Interviewer: What surface does this antibody Fv cover?

Designer: A patch of helices and loops on the target, an antitoxin, where charged side chains lie beside hydrophobic ones. All structures and binding effects here are computational predictions, not measurements.

Interviewer: The target sequence is: MDYKERITASASVMLGKPVIRGTRVTVALLLEKLSEGVTIQELLEAYPHLAKEDILAALSYSADVISREELIES

The starting antibody is: VH: QVQLVQSGAEVKKPGASVKVSCKASGYTSTENVSHWVRQAPGQGLEWMGRISMNYGNTKYAPRLQDRVTMTRDTSTSTVYMELSSLRSEDTAVYYCARVEFYGLVPESGLQYWGQGTTVTVSS VL: DVVMTQSPLSLPVTLGQPASISCKSSQSLLNSFGNTNLNWFQQRPGQSPRRLIYKASNRASGVPDRFSGSGSGTDFTLKISRVEAEDVGVYYCMQNLKAPYTFGQGTRLEIK

Backbone model:
């Protein structure tokens, strides 16, 4: 999935934190809720202005960020 | 404040379609969801569905999903509800309702309501 | 679908006296976020509905403090501490836990 169409960061929105484009819903919130066992369906009922693809984009963005992280010990 | 203004009353024959508009004035944002709720004469409220302004994604009540279509125009902050194959029992006042989202706060119910649009279906 | 049941359906009240309306859901309205997805609306004669209470107990902006909501799980109550003439109308509970959103049958409040 190409998250670039759905994830943005701007200093004027949530202090530059990554958000779903056109909203103030942060990638971090979505990851936190998923980690607590909230399902994608439950997220979409709580945030009906999002699409499933937005939640998938948040995951894809996060995976990309982690894949580029350098190990300090390396 | 958000104010919702709906299109005017409609009189239709059975089998026709009707398209009702709902325009938000004042504050405009794409971080919102519009709902449609109808009320038959002397009856309670029935939720018909919702549409998001951002992507136009919809969720329809199963009883109506074969006949209802919702669309939006982000440039005018307007949503539309079209109901096809009209029957006499579709005679009702059709309300738009809207929820604005602020940051991380989940949906809080049907926050703002339009004035209603009367649709009469008679032969 | 979640079924919402209101009682009473007709509620005659003397001006200045309290009023209480019950709403019961066929399943718990608590979600994984810890919110109870129960709303109350007022519809005055000839007018659009207006939101009174959201998330079971939160009063919407501009709603007088004589209105309060309570309850959890499946049992909910709307209370008006002192009924005024302007409170005449029909009151609806609604669940927004999951689509399709569903309303109670309505409670018609009248002044005796």
């Amino acid at each position: 999935m190409d998250y670039k169409e759905r994830i943005t960061a701007s200093a004027s929105v949530m202090l530059g934190k990554p958000v779903i484009r056109g909203t103030r819903v942060t990638v971090a919130l979505l990851l936190e809720k998923l980690s607590e066992g909230v399902t994608i369906q439950e997220l979409l009922e709580a945030y009906p202005h999002l699409a499933k693809e937005d939640i998938l984009a948040a995951l894809s963005y996060s995976a990309d960020v982690i894949s580029r992280e350098e190990l300090i010990e390396s | 404040q958000v104010q919702l203004v709906q299109s005017g009353a409609e009189v239709k024959k059975p089998g026709a379609s009707v398209k009702v508009s709902c325009k938000a004035s004042g504050y405009t944002s794409t971080e919102n969801v519009s709902h449609w709720v109808r009320q038959a004469p002397g009856q309670g409220l029935e939720w018909m569905g919702r549409i998001s302004m951002n992507y136009g994604n919809t969720k329809y009540a199963p009883r109506l999903q074969d006949r209802v279509t919702m669309t939006r125009d982000t440039s005018t902050s307007t949503v539309y509800m079209e109901l096809s194959s009209l029957r006499s029992e579709d005679t009702a006042v059709y309300y738009c309702a809207r929820v604005e989202f602020y940051g991380l706060v989940p949906e809080s119910g049907l926050q703002y309501w339009g004035q209603g649009t009367t649709v009469t279906v008679s032969s | 679908d979640v079924v919402m049941t209101q009682s009473p359906l007709s509620l005659p009240v003397t001006l200045g006296q309290p009023a209480s309306i019950s709403c019961k859901s066929s399943q718990s309205l608590l979600n994984s976020f810890g919110n109870t997805n129960l709303n109350w609306f007022q519809q005055r004669p000839g007018q659009s509905p207006r939101r009174l209470i959201y998330k079971a107990s939160n009063r919407a902006s501009g709603v007088p403090d004589r209105f309060s909501g309570s309850g959890s799980g499946t049992d909910f109550t709307l209370k008006i501490s002192r009924v005024e003439a302007e409170d005449v109308g029909v009151y609806y509970c609604m669940q927004n836990l999951k689509a399709p959103y569903t309303f109670g049958q309505g409670t018609r409040l009248e002044i005796k």

Numbering runs sequentially along each chain, not by an antibody scheme. What does heavy-chain Glu31→Gln + Val33→Met do?

Designer: Predicted affinity is lower, so the start remains the current lead. In CDR-H1, Glu31 forms a salt bridge with target Arg24, and Val33 rests against target Pro48 and His49. Losing the charge or adding bulk could hurt, but neither new residue is placed reliably enough to tell.

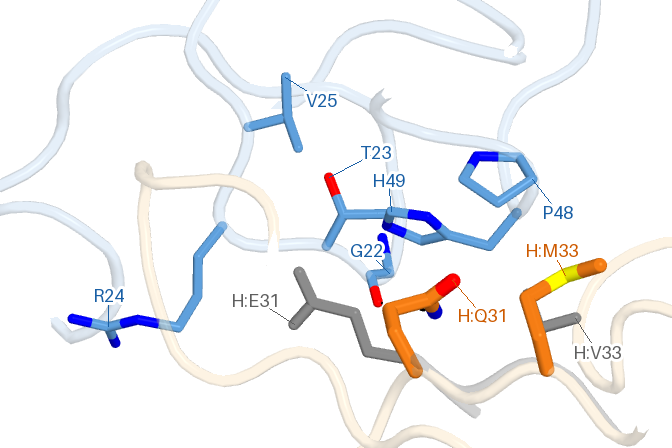
Heavy-chain Glu31→Gln + Val33→Met near target Arg24, Pro48 and His49, with old side chains gray, new ones orange and target residues blue. Only one of the repeated predictions is pictured each time, with dashes for its possible hydrogen bonds; only those that persist from model to model count as bonds in the text.

Interviewer: How about heavy-chain Leu104→Tyr + light-chain Ser32→Lys?

Designer: It ranks about the same and is not kept. In CDR-H3, tyrosine retains leucine's contact with target Leu29 but loses Met14 and Val25. In CDR-L1, lysine replaces serine's hydrogen bond to target Glu42 with a salt bridge. The loss and gain may cancel.

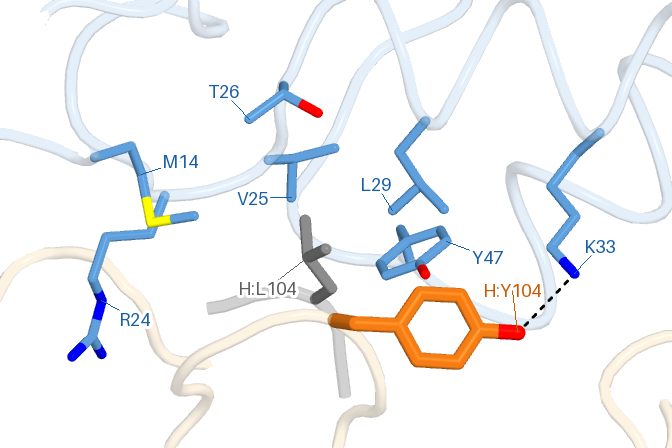
Heavy-chain Leu104→Tyr beside target Met14, Val25 and Leu29.

Interviewer: And heavy-chain Tyr55→Asn + Phe101→Met?

Designer: Computed binding goes up, making this the current lead. Position 55 in CDR-H2 trades a hydrogen bond to target Asp54 for one to the backbone of His49. Nearby, heavy-chain Ser52 and Asn54 gain bonds to the target backbone, while Asn57 loses its own. Where Phe101 touches target Pro48 and His49, Met101 touches Tyr47 and His49, and its backbone bonds to target Arg24. The loops may settle better, though neither mutation can be credited alone.

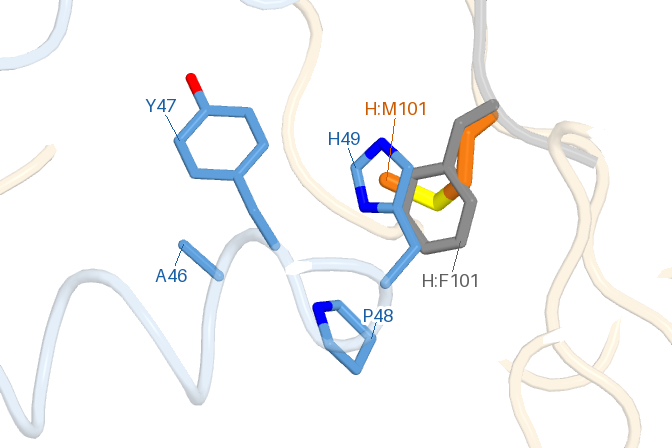
Heavy-chain Phe101→Met beside target Tyr47, Pro48 and His49.

Interviewer: What happens with heavy-chain Pro106→Ile + light-chain Ala99→Lys?

Designer: The modelled interaction gets much weaker, and both are dropped. Pro106 lies against target Ala46 and Tyr47, while the backbone of Ala99, in CDR-L3, bonds to target Glu45. Proline may hold CDR-H3 in shape, but the placement of both replacements is uncertain.

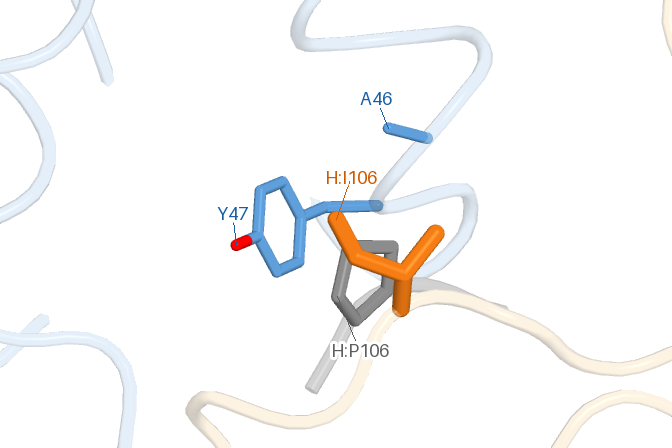
Heavy-chain Pro106→Ile near target Ala46 and Tyr47.

Interviewer: What about heavy-chain Gly103→Gln + light-chain Phe33→Tyr?

Designer: That variant ranks lower, so the current lead stays. Position 103 only grazes the target with either residue. Tyr33 keeps phenylalanine's contacts with target Val38 and Ala46 but loses Lys33 and Tyr47, and heavy-chain Leu104 loses target Val25 and Leu29. The hydroxyl may fit poorly, or replacing glycine may distort CDR-H3.

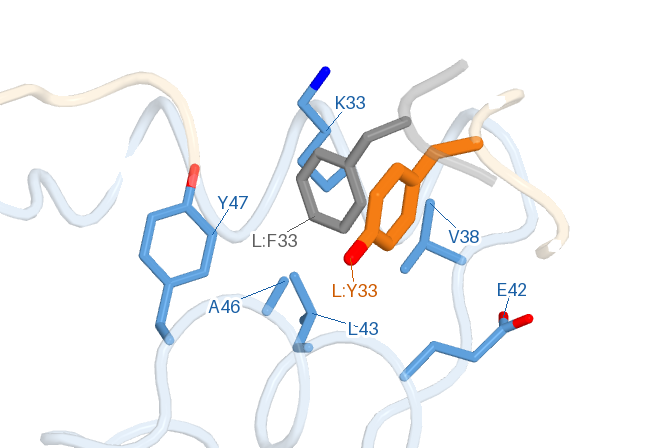
Light-chain Phe33→Tyr among target Lys33, Val38, Ala46 and Tyr47.

Interviewer: How does heavy-chain Leu104→Glu fare?

Designer: Predicted affinity is higher, and this becomes the current lead. Glutamate gives up target Val25 but still lies against Met14, Thr26 and Leu29 and keeps the backbone bond to Tyr47. It adds hydrogen bonds to the side chain and backbone of target Thr26. Its carbon stem probably preserves much of leucine's packing while its tip satisfies polar groups that leucine cannot.

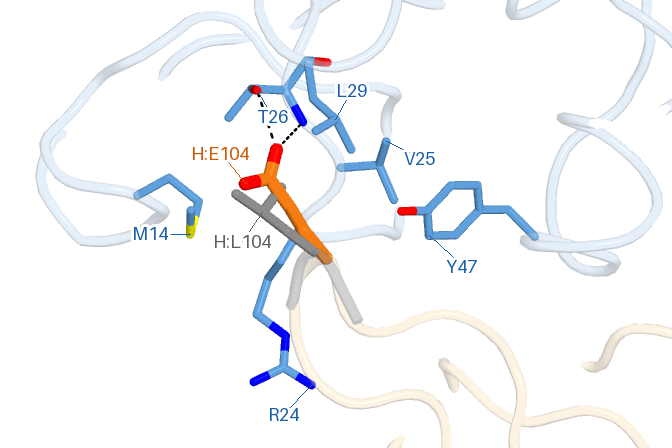
Heavy-chain Leu104→Glu beside target Met14, Thr26 and Leu29.

Interviewer: And light-chain Lys98→Arg?

Designer: Computed binding is essentially unchanged, so lysine stays. Either side chain leans on target Glu45 without a salt bridge, which suggests that arginine adds nothing new.

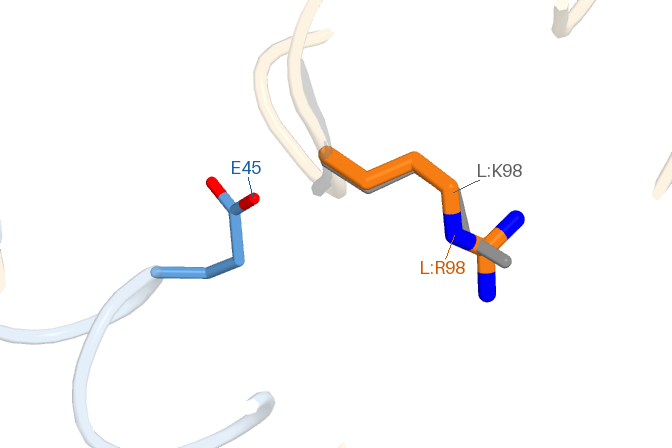
Light-chain Lys98→Arg next to target Glu45.

Interviewer: What does heavy-chain Arg50→Gly + light-chain Ser32→Met do?

Designer: It ranks far lower and is discarded. Arg50 in CDR-H2 forms a salt bridge with target Glu45 and touches Pro48, whereas glycine makes no lasting contact. Heavy-chain Ser52 and Asn54 also lose their bonds to the target backbone. Met32 trades serine's bond to target Glu42 for broader packing, including Lys33 and Leu43. Losing arginine seems the likelier cause.

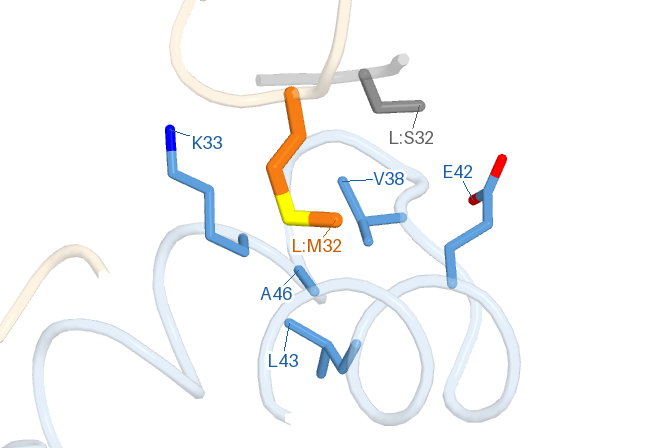
Light-chain Ser32→Met among target Lys33, Val38, Glu42 and Leu43.

Interviewer: How about heavy-chain Glu107→Asn + light-chain Ser32→Ala?

Designer: The modelled interaction gets stronger, and both join the current lead. Asn107 keeps glutamate's backbone bond to target Ala46 and its contact with Pro48, adding packing against Ala46 and a hydrogen bond to the Glu45 backbone. An amide can donate such a bond where a carboxylate cannot. Ala32 still touches target Val38 but gives up the bond to Glu42. Each mutation's share is unknown.

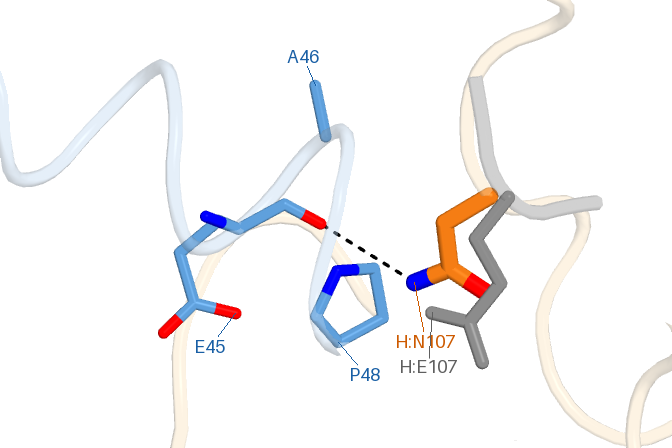
Heavy-chain Glu107→Asn beside target Glu45, Ala46 and Pro48.

Interviewer: What comes of heavy-chain Met101→Phe + Asn107→Asp?

Designer: Predicted affinity holds about level, and neither is kept. Phe101 lacks methionine's backbone bond to target Arg24, and Asp107 lacks asparagine's bond to target Glu45. However, heavy-chain Glu31 and Ser52 gain hydrogen bonds to target His49, which may compensate. Neither lost bond looks indispensable.

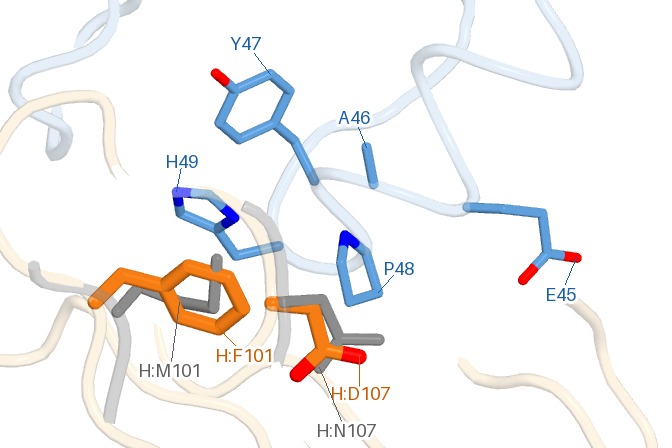
Heavy-chain Met101→Phe + Asn107→Asp along target Glu45 through His49.

Interviewer: And heavy-chain Ser52→Gln?

Designer: Computed binding goes down sharply, so serine stays. Both residues touch target His49, but with glutamine, heavy-chain Asn54 loses its bond to that residue and heavy-chain Met101 loses its bond to target Arg24. The longer side chain probably pushes its neighbours out of position.

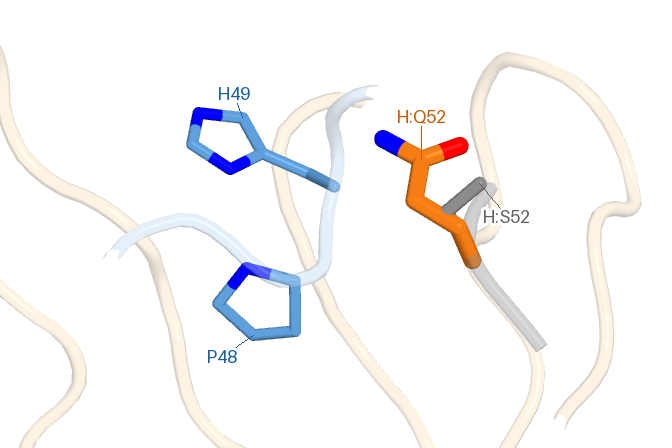
Heavy-chain Ser52→Gln near target Pro48 and His49.

Interviewer: What about heavy-chain Arg50→Ser + Ser52→Arg?

Designer: Predicted affinity is far lower, leaving the current lead in place. Ser50 loses arginine's hold on target Glu45 and Pro48, although heavy-chain Lys59 picks up a salt bridge to Glu45. Arg52 reaches beyond target His49 to Leu50, while heavy-chain Glu31 loses its salt bridge and heavy-chain Asn55 and Met101 lose hydrogen bonds. Moving the charge appears to disturb the wider interface.

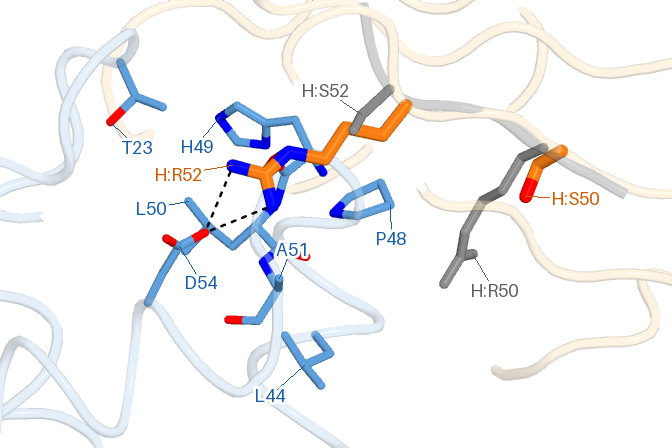
Heavy-chain Arg50→Ser + Ser52→Arg near target Pro48, His49 and Leu50.

Interviewer: How does heavy-chain Ser52→Leu + light-chain Ala99→Met fare?

Designer: It ranks much lower and is set aside. Leu52 still touches target His49, but Met99 loses alanine's backbone bond to target Glu45 and only brushes Pro48. Heavy-chain Arg50 loses both Glu45 and Pro48, so added bulk at either site may displace it.

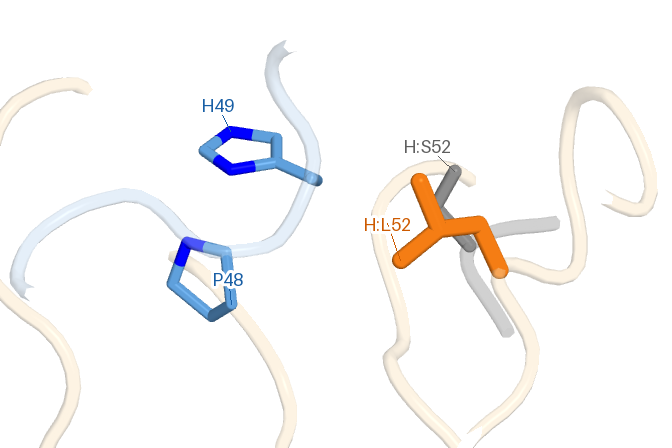
Heavy-chain Ser52→Leu near target Pro48 and His49.

Interviewer: And heavy-chain Val33→Leu + Val105→His?

Designer: The modelled interaction gets far weaker, so both valines stay. Position 33 still meets target Pro48 and His49, and position 105 still only skims target Tyr47. Heavy-chain Asn107 loses its packing against target Ala46, while heavy-chain Glu31 gains a bond to His49. These small shifts do not explain so large a drop.

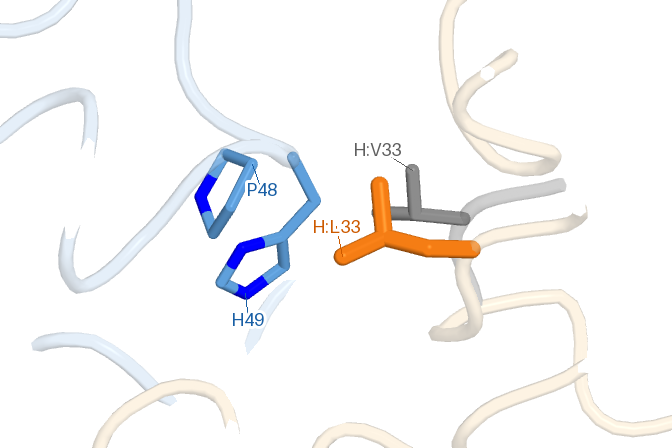
Heavy-chain Val33→Leu beside target Pro48 and His49.

Interviewer: What does heavy-chain Asn54→His do?

Designer: Computed binding hardly moves, and asparagine is retained. Histidine exchanges the hydrogen bond to the target His49 backbone for packing against Gly22 and His49. Heavy-chain Ser52 now bonds to that backbone, perhaps making up the difference.

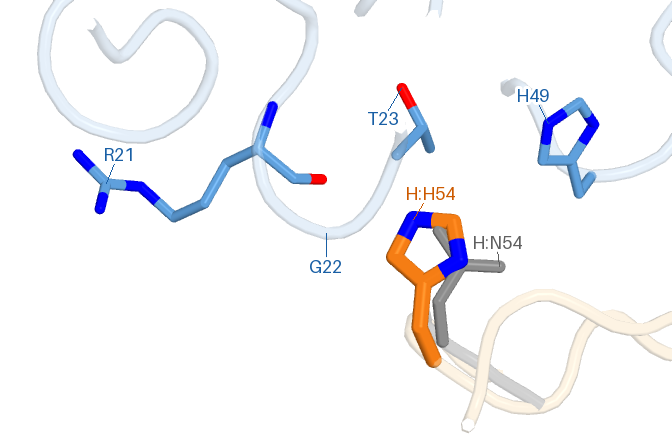
Heavy-chain Asn54→His near target Gly22 and His49.

Interviewer: Which variant ranks highest overall?

Designer: The one carrying heavy-chain Tyr55→Asn + Phe101→Met + Leu104→Glu + Glu107→Asn + light-chain Ser32→Ala. Its predicted affinity is far higher than the start's, and its interface is modelled with confidence.

Its sequence is: VH: QVQLVQSGAEVKKPGASVKVSCKASGYTSTENVSHWVRQAPGQGLEWMGRISMNNGNTKYAPRLQDRVTMTRDTSTSTVYMELSSLRSEDTAVYYCARVEMYGEVPNSGLQYWGQGTTVTVSS VL: DVVMTQSPLSLPVTLGQPASISCKSSQSLLNAFGNTNLNWFQQRPGQSPRRLIYKASNRASGVPDRFSGSGSGTDFTLKISRVEAEDVGVYYCMQNLKAPYTFGQGTRLEIK

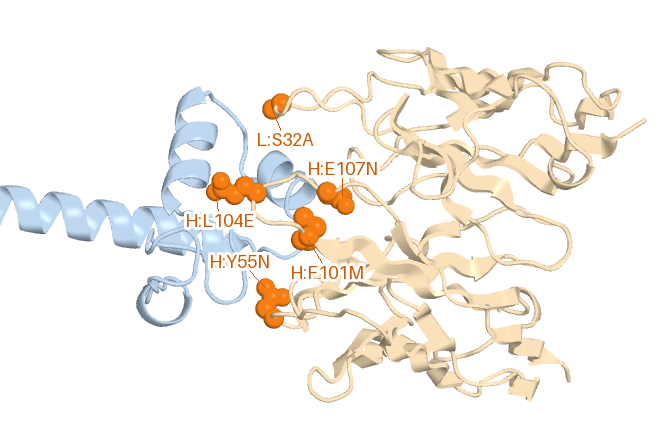
The whole final complex, with the target pale blue, the binder pale orange and side chains that differ from the start as orange spheres.

Interviewer: So what does this target want from a binder?

Designer: The predictions favor a close fit around target Glu45 through His49, with hydrogen bonds to its backbone. On the heavy chain, that means a positive Arg50 facing target Glu45, a small Ser52 and compact Val33 beside target His49, and a hydrophobic side chain at 101. Short polar residues suit heavy-chain 55 and 107, though the evidence comes from paired mutations.

Beside that stretch, the predictions favor heavy-chain glutamates at 31, pairing with target Arg24, and at 104, both packing against and bonding to target Thr26. Light-chain Phe33 supplies an aromatic face for target Ala46 and Tyr47. Heavy-chain 54 tolerates histidine, and light-chain 98 tolerates arginine.

The clearest thing to avoid is bulk at heavy-chain 52. Variants that replace heavy-chain Arg50 or Pro106, or enlarge heavy-chain Val33 or light-chain Ala99, also rank lower, mostly far lower, although each carries a second mutation. The predictions favor new contacts that leave the network around target Glu45, Pro48 and His49 intact.